Mutating a nanobody against LURP-one-related 7

The starting design was a 121-residue nanobody modelled against Protein LURP-one-related 7 from Arabidopsis thaliana, which it met mainly through its CDR2 and CDR3 loops. All structures and outcomes here were computed rather than measured, with each variant judged by how a structure prediction model scored its interface.

Target sequence: MADSETPYHPDPEDLRRIPVDLFASKKLPGLSSGDLGFADSSEHLVFILRKSSSSLKSLLDSSGVPLFSISRLHNGVWELHKGDVEKRKDLVLTVKRTSKRFSKTESEVSFAGESSENLVIKGVPFQKSCTIYSQDSIVAQTSLMYKLRQIYVGRSKFRLTIFPGSIDHSLVVAMVAIFLQG

Starting nanobody sequence: ELQLVESGGGLVQAGGSLTVSCAASGFTFDDYAMGWSRQAPGKERELVAGITSGGSTYYADTVKGRFTISRDNAKNTLYLQMNSLKPEDTAMYYCAADTYFGEYWSDFDYWGQGTQVTVSG

Predicted starting complex, target first:
Amino acid sequence: MADSETPYHPDPEDLRRIPVDLFASKKLPGLSSGDLGFADSSEHLVFILRKSSSSLKSLLDSSGVPLFSISRLHNGVWELHKGDVEKRKDLVLTVKRTSKRFSKTESEVSFAGESSENLVIKGVPFQKSCTIYSQDSIVAQTSLMYKLRQIYVGRSKFRLTIFPGSIDHSLVVAMVAIFLQG
Amino acid sequence: ELQLVESGGGLVQAGGSLTVSCAASGFTFDDYAMGWSRQAPGKERELVAGITSGGSTYYADTVKGRFTISRDNAKNTLYLQMNSLKPEDTAMYYCAADTYFGEYWSDFDYWGQGTQVTVSG
Repeated sequence: MADSETPYHPDPEDLRRIPVDLFASKKLPGLSSGDLGFADSSEHLVFILRKSSSSLKSLLDSSGVPLFSISRLHNGVWELHKGDVEKRKDLVLTVKRTSKRFSKTESEVSFAGESSENLVIKGVPFQKSCTIYSQDSIVAQTSLMYKLRQIYVGRSKFRLTIFPGSIDHSLVVAMVAIFLQG
Repeated sequence: ELQLVESGGGLVQAGGSLTVSCAASGFTFDDYAMGWSRQAPGKERELVAGITSGGSTYYADTVKGRFTISRDNAKNTLYLQMNSLKPEDTAMYYCAADTYFGEYWSDFDYWGQGTQVTVSG
């Protein structure tokens, strides 16, 4: 068997260019009551969503360190700031609903600073349905774990698939959290 | 302690209208996704309509276009306006609340006691 360039060992970069799945659930090892966890396929926590008040939530890393604060403004615009909910720092992005018709919702993500690229989120928030687009490309998409794994359905609420690209996974998780609440 | 109390049920003729409401107390109403489920005798509970904390709505296909869910966060009250009622809409209607996205689409954390809606004709 060849050591490095056989048909049995594809280029490692090809293997690393596959989508990443995160699994959202209220019941995961190490997760505090009241939190929503995002875990990898081995049920290891990657991100934690924690409510701080009626209009403020935190996205935390697996160690509980605050990454972002999520706040809802008057008139339904959402803001994402770096850092602790108690001392919000740099504005990272805003999310504004641009269309709402019965169950279907569309929102626009606008990044702070000099970026001109906006993202579009479409779906049915109440059904945990959410797809994030960068122009014509899909950045991330949710799907219901129950429909994909009926025999082995655990306590996971939904799967979030993040496609290869330049957008930080913590930002994707924050955008999904905002959309599914609003 | 969290409480959900439904009201406004009753007897109505086919083709009529009725509004049921749900008074919520003991929690920060604005933070919760809310929903209406119904259960007819001998049938499984069915999610009829839902509304997120941000106001996005969901309707079952069987009621789309006839029912309207709404919330008044200042009064901590959830509403279901039911128009063009059919005998098939006869059921106990339950108010429900969910702190996050639920395990199933109909798996709410909290439920009320229900209010009966009976459609004759």

Residues are numbered sequentially along each chain, not by an antibody scheme. In the binder's CDR3, Y100 and F101 covered a hydrophobic patch formed by target L36, L49, F158 and L180, while binder D98 and D109 paired with target K26. CDR2 hydrogen bonded to the backbone of the target's terminal residues, Q181 and G182. Binder L47, T52, Y58 and F108 gathered around target F126. Each step mutated the parent, meaning the best nanobody up to that point.

Step 1 combined D31V, G54Y and Y104L. In CDR1, D31 had formed a salt bridge with target K51. In CDR2, G54 had made backbone hydrogen bonds to target R97 and Q181, and in CDR3, Y104 had rested on target Y146. The variant scored below the parent. The model could not place it reliably, so there were no new contacts to interpret. A lost charge pair or crowding where the glycine had been are plausible causes, but no single mutation can be blamed.

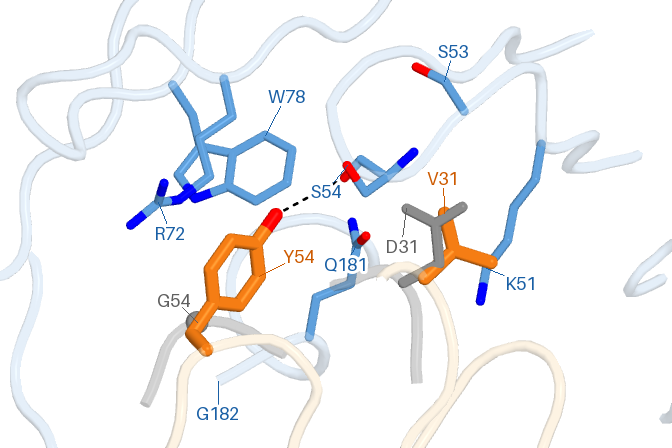
G54Y and D31V near target K51, S54, R72 and Q181, with old side chains in gray, new ones in orange and target residues in blue. Throughout, dashed lines are the polar contacts of just the one model drawn; the text goes by what most predictions agree on, which may be fewer bonds.

Step 2 changed CDR3 with T99Q, Y104W, W105S and S106G. T99 had hydrogen bonded to target K26 and Y104 had lain against target Y146, while W105 and S106 had no lasting contact. This variant scored far above the parent and replaced it. Q99 now bonded to the backbone of target G34, and W104 lay against target K128, L144 and K157. S105 only grazed target R155, and G106 stayed free. Removing a bulky side chain and adding a flexible glycine may have let the loop settle differently, though the credit belongs to the group.

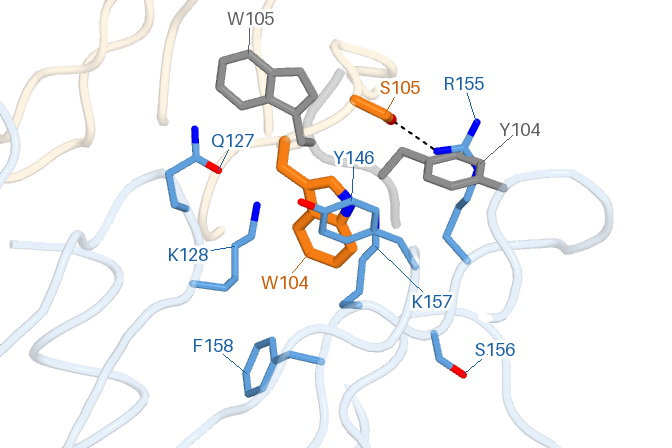
Y104W and W105S near target K128, Y146, R155 and K157, with the old binder superimposed on the new pose.

Step 3 tested Q99L, replacing the glutamine that bonded to the backbone of target G34. By the score, the result was inferior to the parent. L99 merely brushed target K26 and G34, and hydrogen bonds from binder D30 and S53 to target R72 were lost. A leucine side chain cannot donate a hydrogen bond, so glutamine probably suited this exposed backbone better.

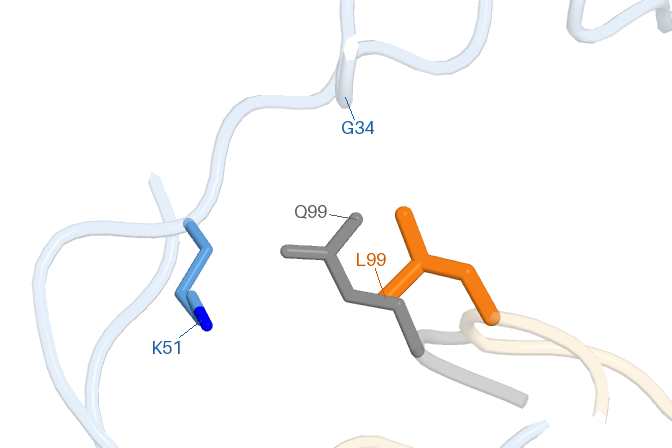
Q99L beside target G34 and K51.

Step 4 made S53E in CDR2, where the serine had hydrogen bonded to target R72 and the backbone of target Q181. It scored below the parent. E53 kept backbone bonds to both but formed no salt bridge, and binder S56 lost its bond to target T105. In this setting, the longer, charged side chain apparently gave up the serine's bonds without finding a compensating partner.

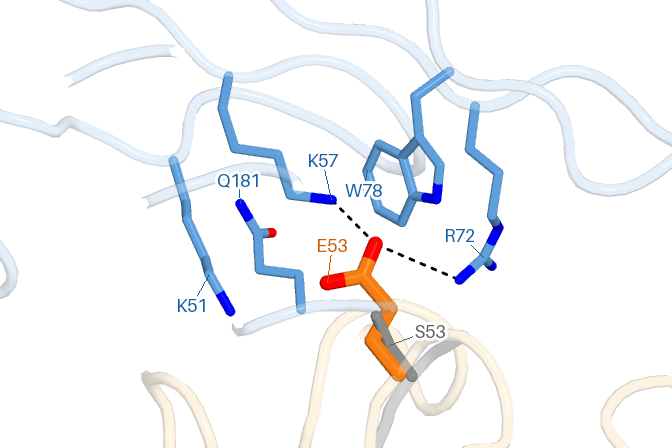
S53E among target K57, R72, W78 and Q181.

Step 5 combined S53E with Y100W and W104Y. S53 still had its bonds to target R72 and Q181. Y100 had lain along target G34, D35, L36, L49 and K57, and W104 against target K128, L144 and K157. The combination was superior by the score and became the parent. W100 kept a bond to the backbone of target G34 and extended to target K26, R50 and K51, while Y104 touched target Q127. E53 now formed a salt bridge with target K57, as did binder D31. The broader indole may have filled the patch better and helped the glutamate find a partner. The contributions cannot be separated, but a mutation that had lowered the score alone was now part of a set that raised it.

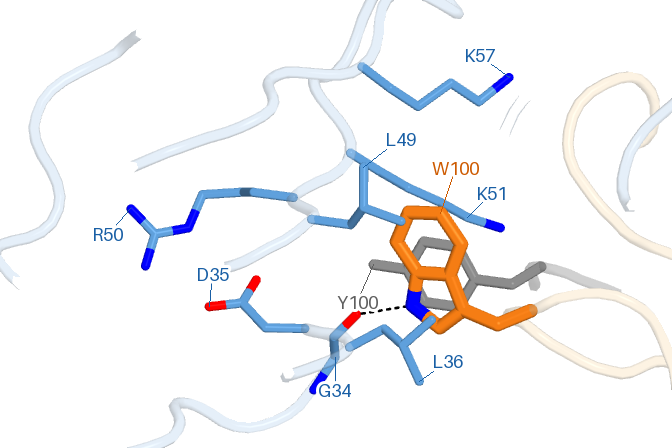
Y100W with target G34, L36, L49, R50, K51 and K57.

Step 6 introduced E103Y at a CDR3 glutamate that had formed a salt bridge with target K128. The score fell below the parent's. Y103 made only glancing contact with target F126, K128 and S156, suggesting that a charge pair had been traded for a ring with nowhere to settle.

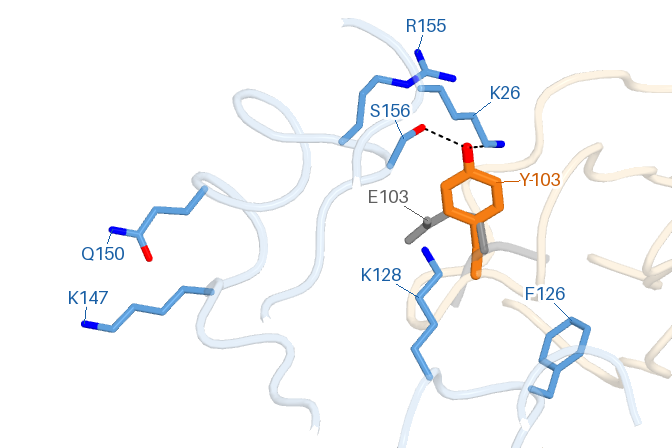
E103Y near target F126, K128, R155 and S156.

Step 7 joined T57I to the reversions W100Y and Y104W. In CDR2, T57 had skimmed target K100 and S103. W100 had covered the patch around target L36 and L49, and Y104 had touched target Q127. The variant was slightly inferior by the score. The backbone of I57 bonded to target S103, W104 met target L144, and Y100 bonded to the backbone of target G34, L49 and K51. However, binder D31 and Q99 lost their backbone bonds to target K51, and D31 its salt bridge to target K57. These links had arrived with W100, hinting that tryptophan helped position nearby residues.

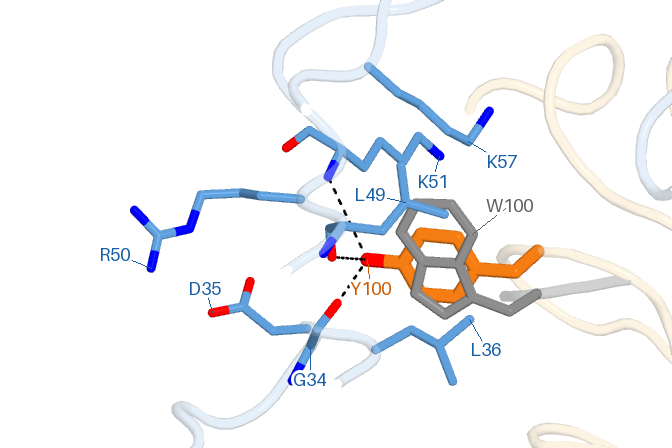
W100Y with target G34, L36, L49, K51 and K57.

Step 8 tried E103M, again replacing the partner of target K128. This variant scored below the parent. M103 did lie against target K128 and S156, but it could not pair with the lysine's charge, and binder D31 lost its salt bridge to target K57. Taken with the tyrosine result, this suggested that neutral packing was a poor substitute for the charge pair.

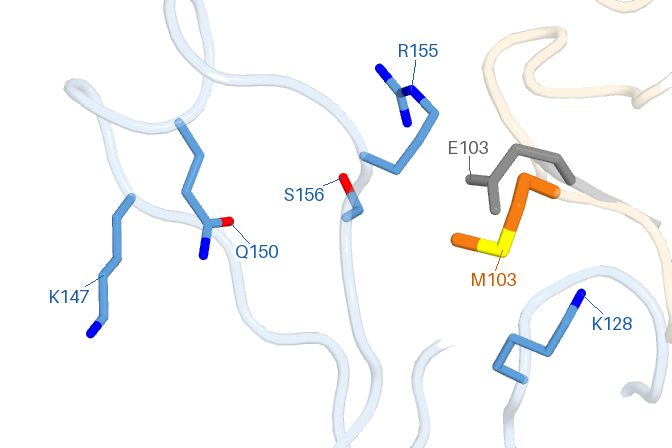
E103M near target K128, R155 and S156.

Step 9 made S56N in CDR2, where the serine had touched target P125 and bonded to the backbone of target G182. It came in slightly below the parent. N56 retained both interactions, sat against target G182 and added a hydrogen bond to target T105. The contacts do not explain the small decline.

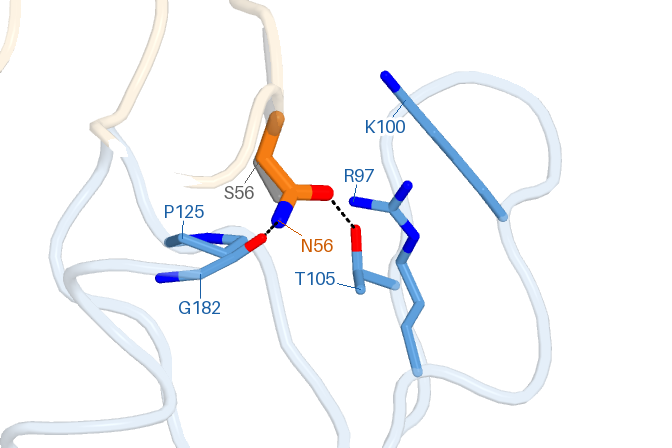
S56N among target R97, T105, P125 and G182.

Step 10 paired F27R and G35A in CDR1, where neither residue had made sustained contact with the target. The pair scored slightly above the parent and was carried forward. R27 remained out of contact, while A35 joined the group around target F126. Binder D31 switched its salt bridge from target K57 to K51, and binder T52 regained target P125. The added methyl group may have filled a small gap, although an indirect effect of R27 cannot be excluded.

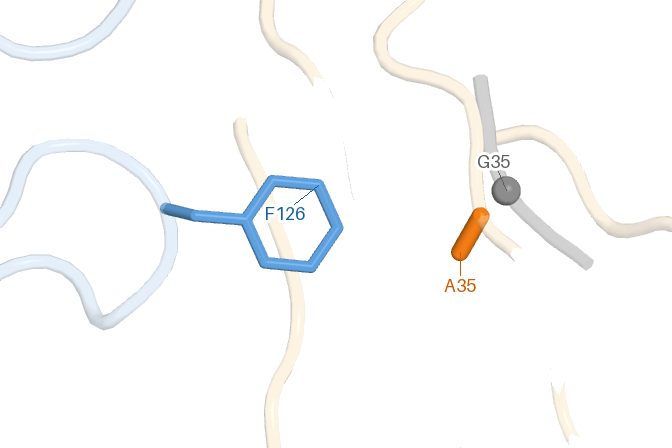
G35A beside target F126.

Step 11 combined the reversions R27F and A35G with A97R at the base of CDR3. Of the old residues, only A35 had held a contact, with target F126. The score was essentially unchanged, and the parent stayed. None of the new residues engaged the target steadily, but binder A33 now touched target F126, while binder D98 lost its salt bridge to target K26. Gains and losses may have cancelled, and A35 did not appear indispensable.

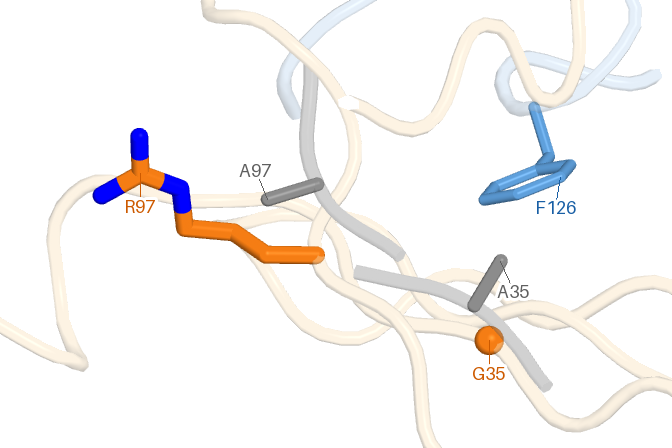
A35G and A97R with target F126.

Step 12 tested A96V and Y104W in CDR3. A96 had no regular target partner, and Y104 had leaned on target Q127 and L144. The variant scored about level with the parent and was not kept. V96 stayed out of the interface, while W104 preserved the tyrosine's contacts and added packing and a hydrogen bond to target Y146. Binder D98 gained a salt bridge to target K157, but binder E103 lost its own to target K128, perhaps offsetting the additions.

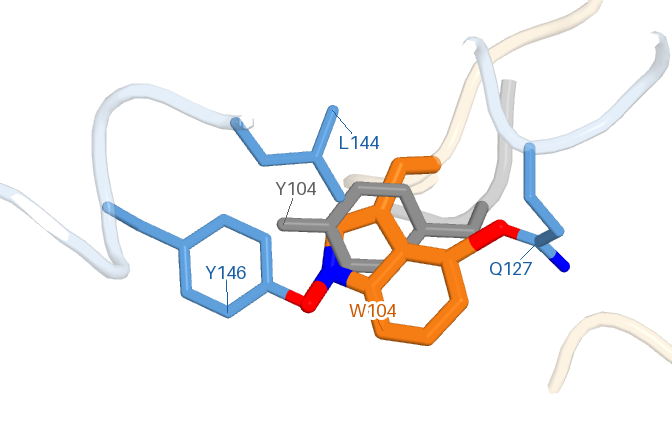
Y104W near target Q127, L144 and Y146.

Step 13 coupled E103R with Y104W. E103 had paired with target K128 and shared a backbone bond with target F126, and Y104 had touched target Q127 and L144. The score hardly moved, so the parent remained. R103 kept the backbone bond and hydrogen bonded to target Q127 and, through its backbone, to target K128. W104 lay in a different site that included target A24, K26, L36 and F158. This rearrangement may have made up for the missing salt bridge, so a negative charge at binder position 103 was not an absolute requirement.

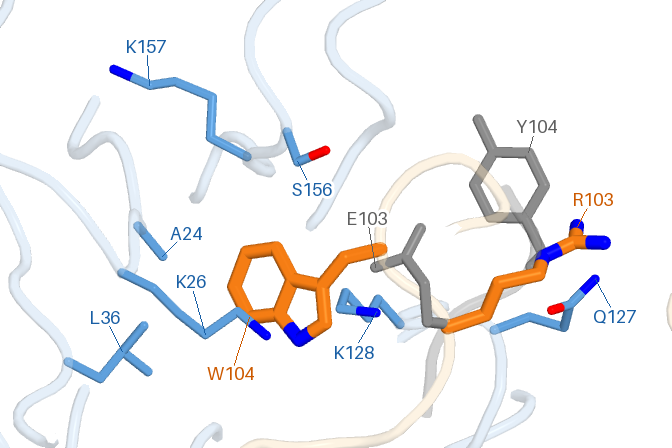
Y104W and E103R near target K26, L36, Q127 and K128, with the old binder superimposed on the new pose.

Step 14 introduced Y58W and Y104W. In CDR2, Y58 had rested against target F126 and Q127, while Y104 had met target Q127 and L144. The variant roughly tied with the parent and was set aside. W58 touched the same residues as the tyrosine, and W104 kept only target Q127. Binder E103 exchanged its salt bridge for contacts with target R155 and S156. The larger rings seemed to offer no net advantage.

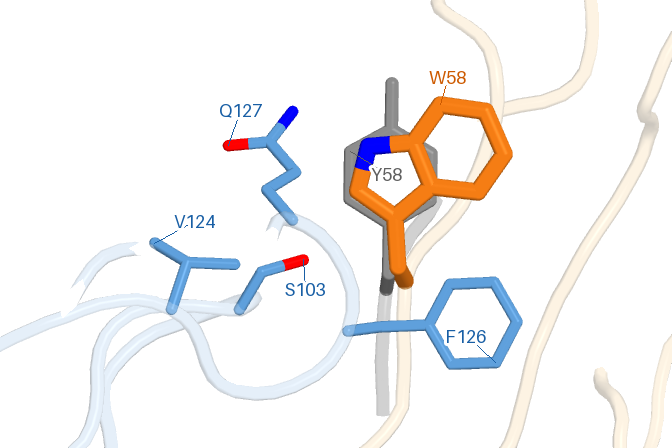
Y58W beside target V124, F126 and Q127.

The best design was the one from step 10, which scored far above the start and had a confidently predicted interface. It carried F27R, G35A, S53E, T99Q, Y100W, W105S and S106G, with position 104 back at tyrosine.

Final nanobody sequence: ELQLVESGGGLVQAGGSLTVSCAASGRTFDDYAMAWSRQAPGKERELVAGITEGGSTYYADTVKGRFTISRDNAKNTLYLQMNSLKPEDTAMYYCAADQWFGEYSGDFDYWGQGTQVTVSG

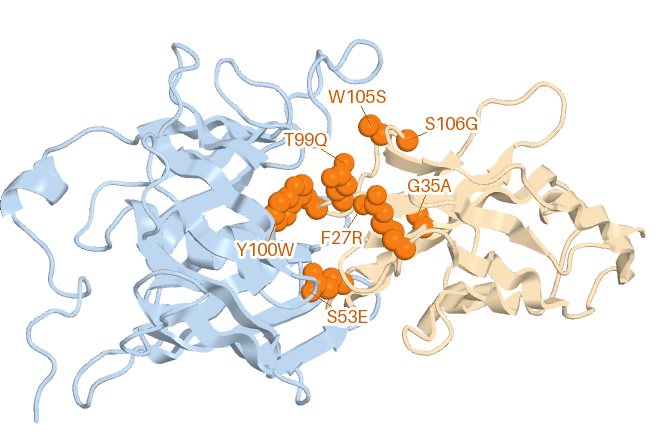
The final complex, with the target in pale blue, the binder in pale orange and side chains that differ from the start as orange spheres.

For this target, the predictions favored two hydrophobic anchors. Binder W100 and F101 covered the patch around target L36, L49, F158 and L180, while binder A35, L47, T52, Y58 and F108 surrounded target F126. Acidic side chains met the basic residues nearby: binder D31 with target K51, D98 and D109 with target K26, E103 with target K128, and E53 with target K57 and R72, though E53 was adopted only alongside CDR3 mutations. Small residues at binder positions 54 to 56 lay by the target's terminus, and the largest predicted gain came with a CDR3 change that included a polar Q99 and small residues at 105 and 106.

The predictions disfavored leucine at binder position 99, tyrosine or methionine at 103, S53E on its own and, slightly, asparagine at 56. Combinations that put tryptophan at 58 or 104 into the best design brought no predicted benefit, even when they added contacts.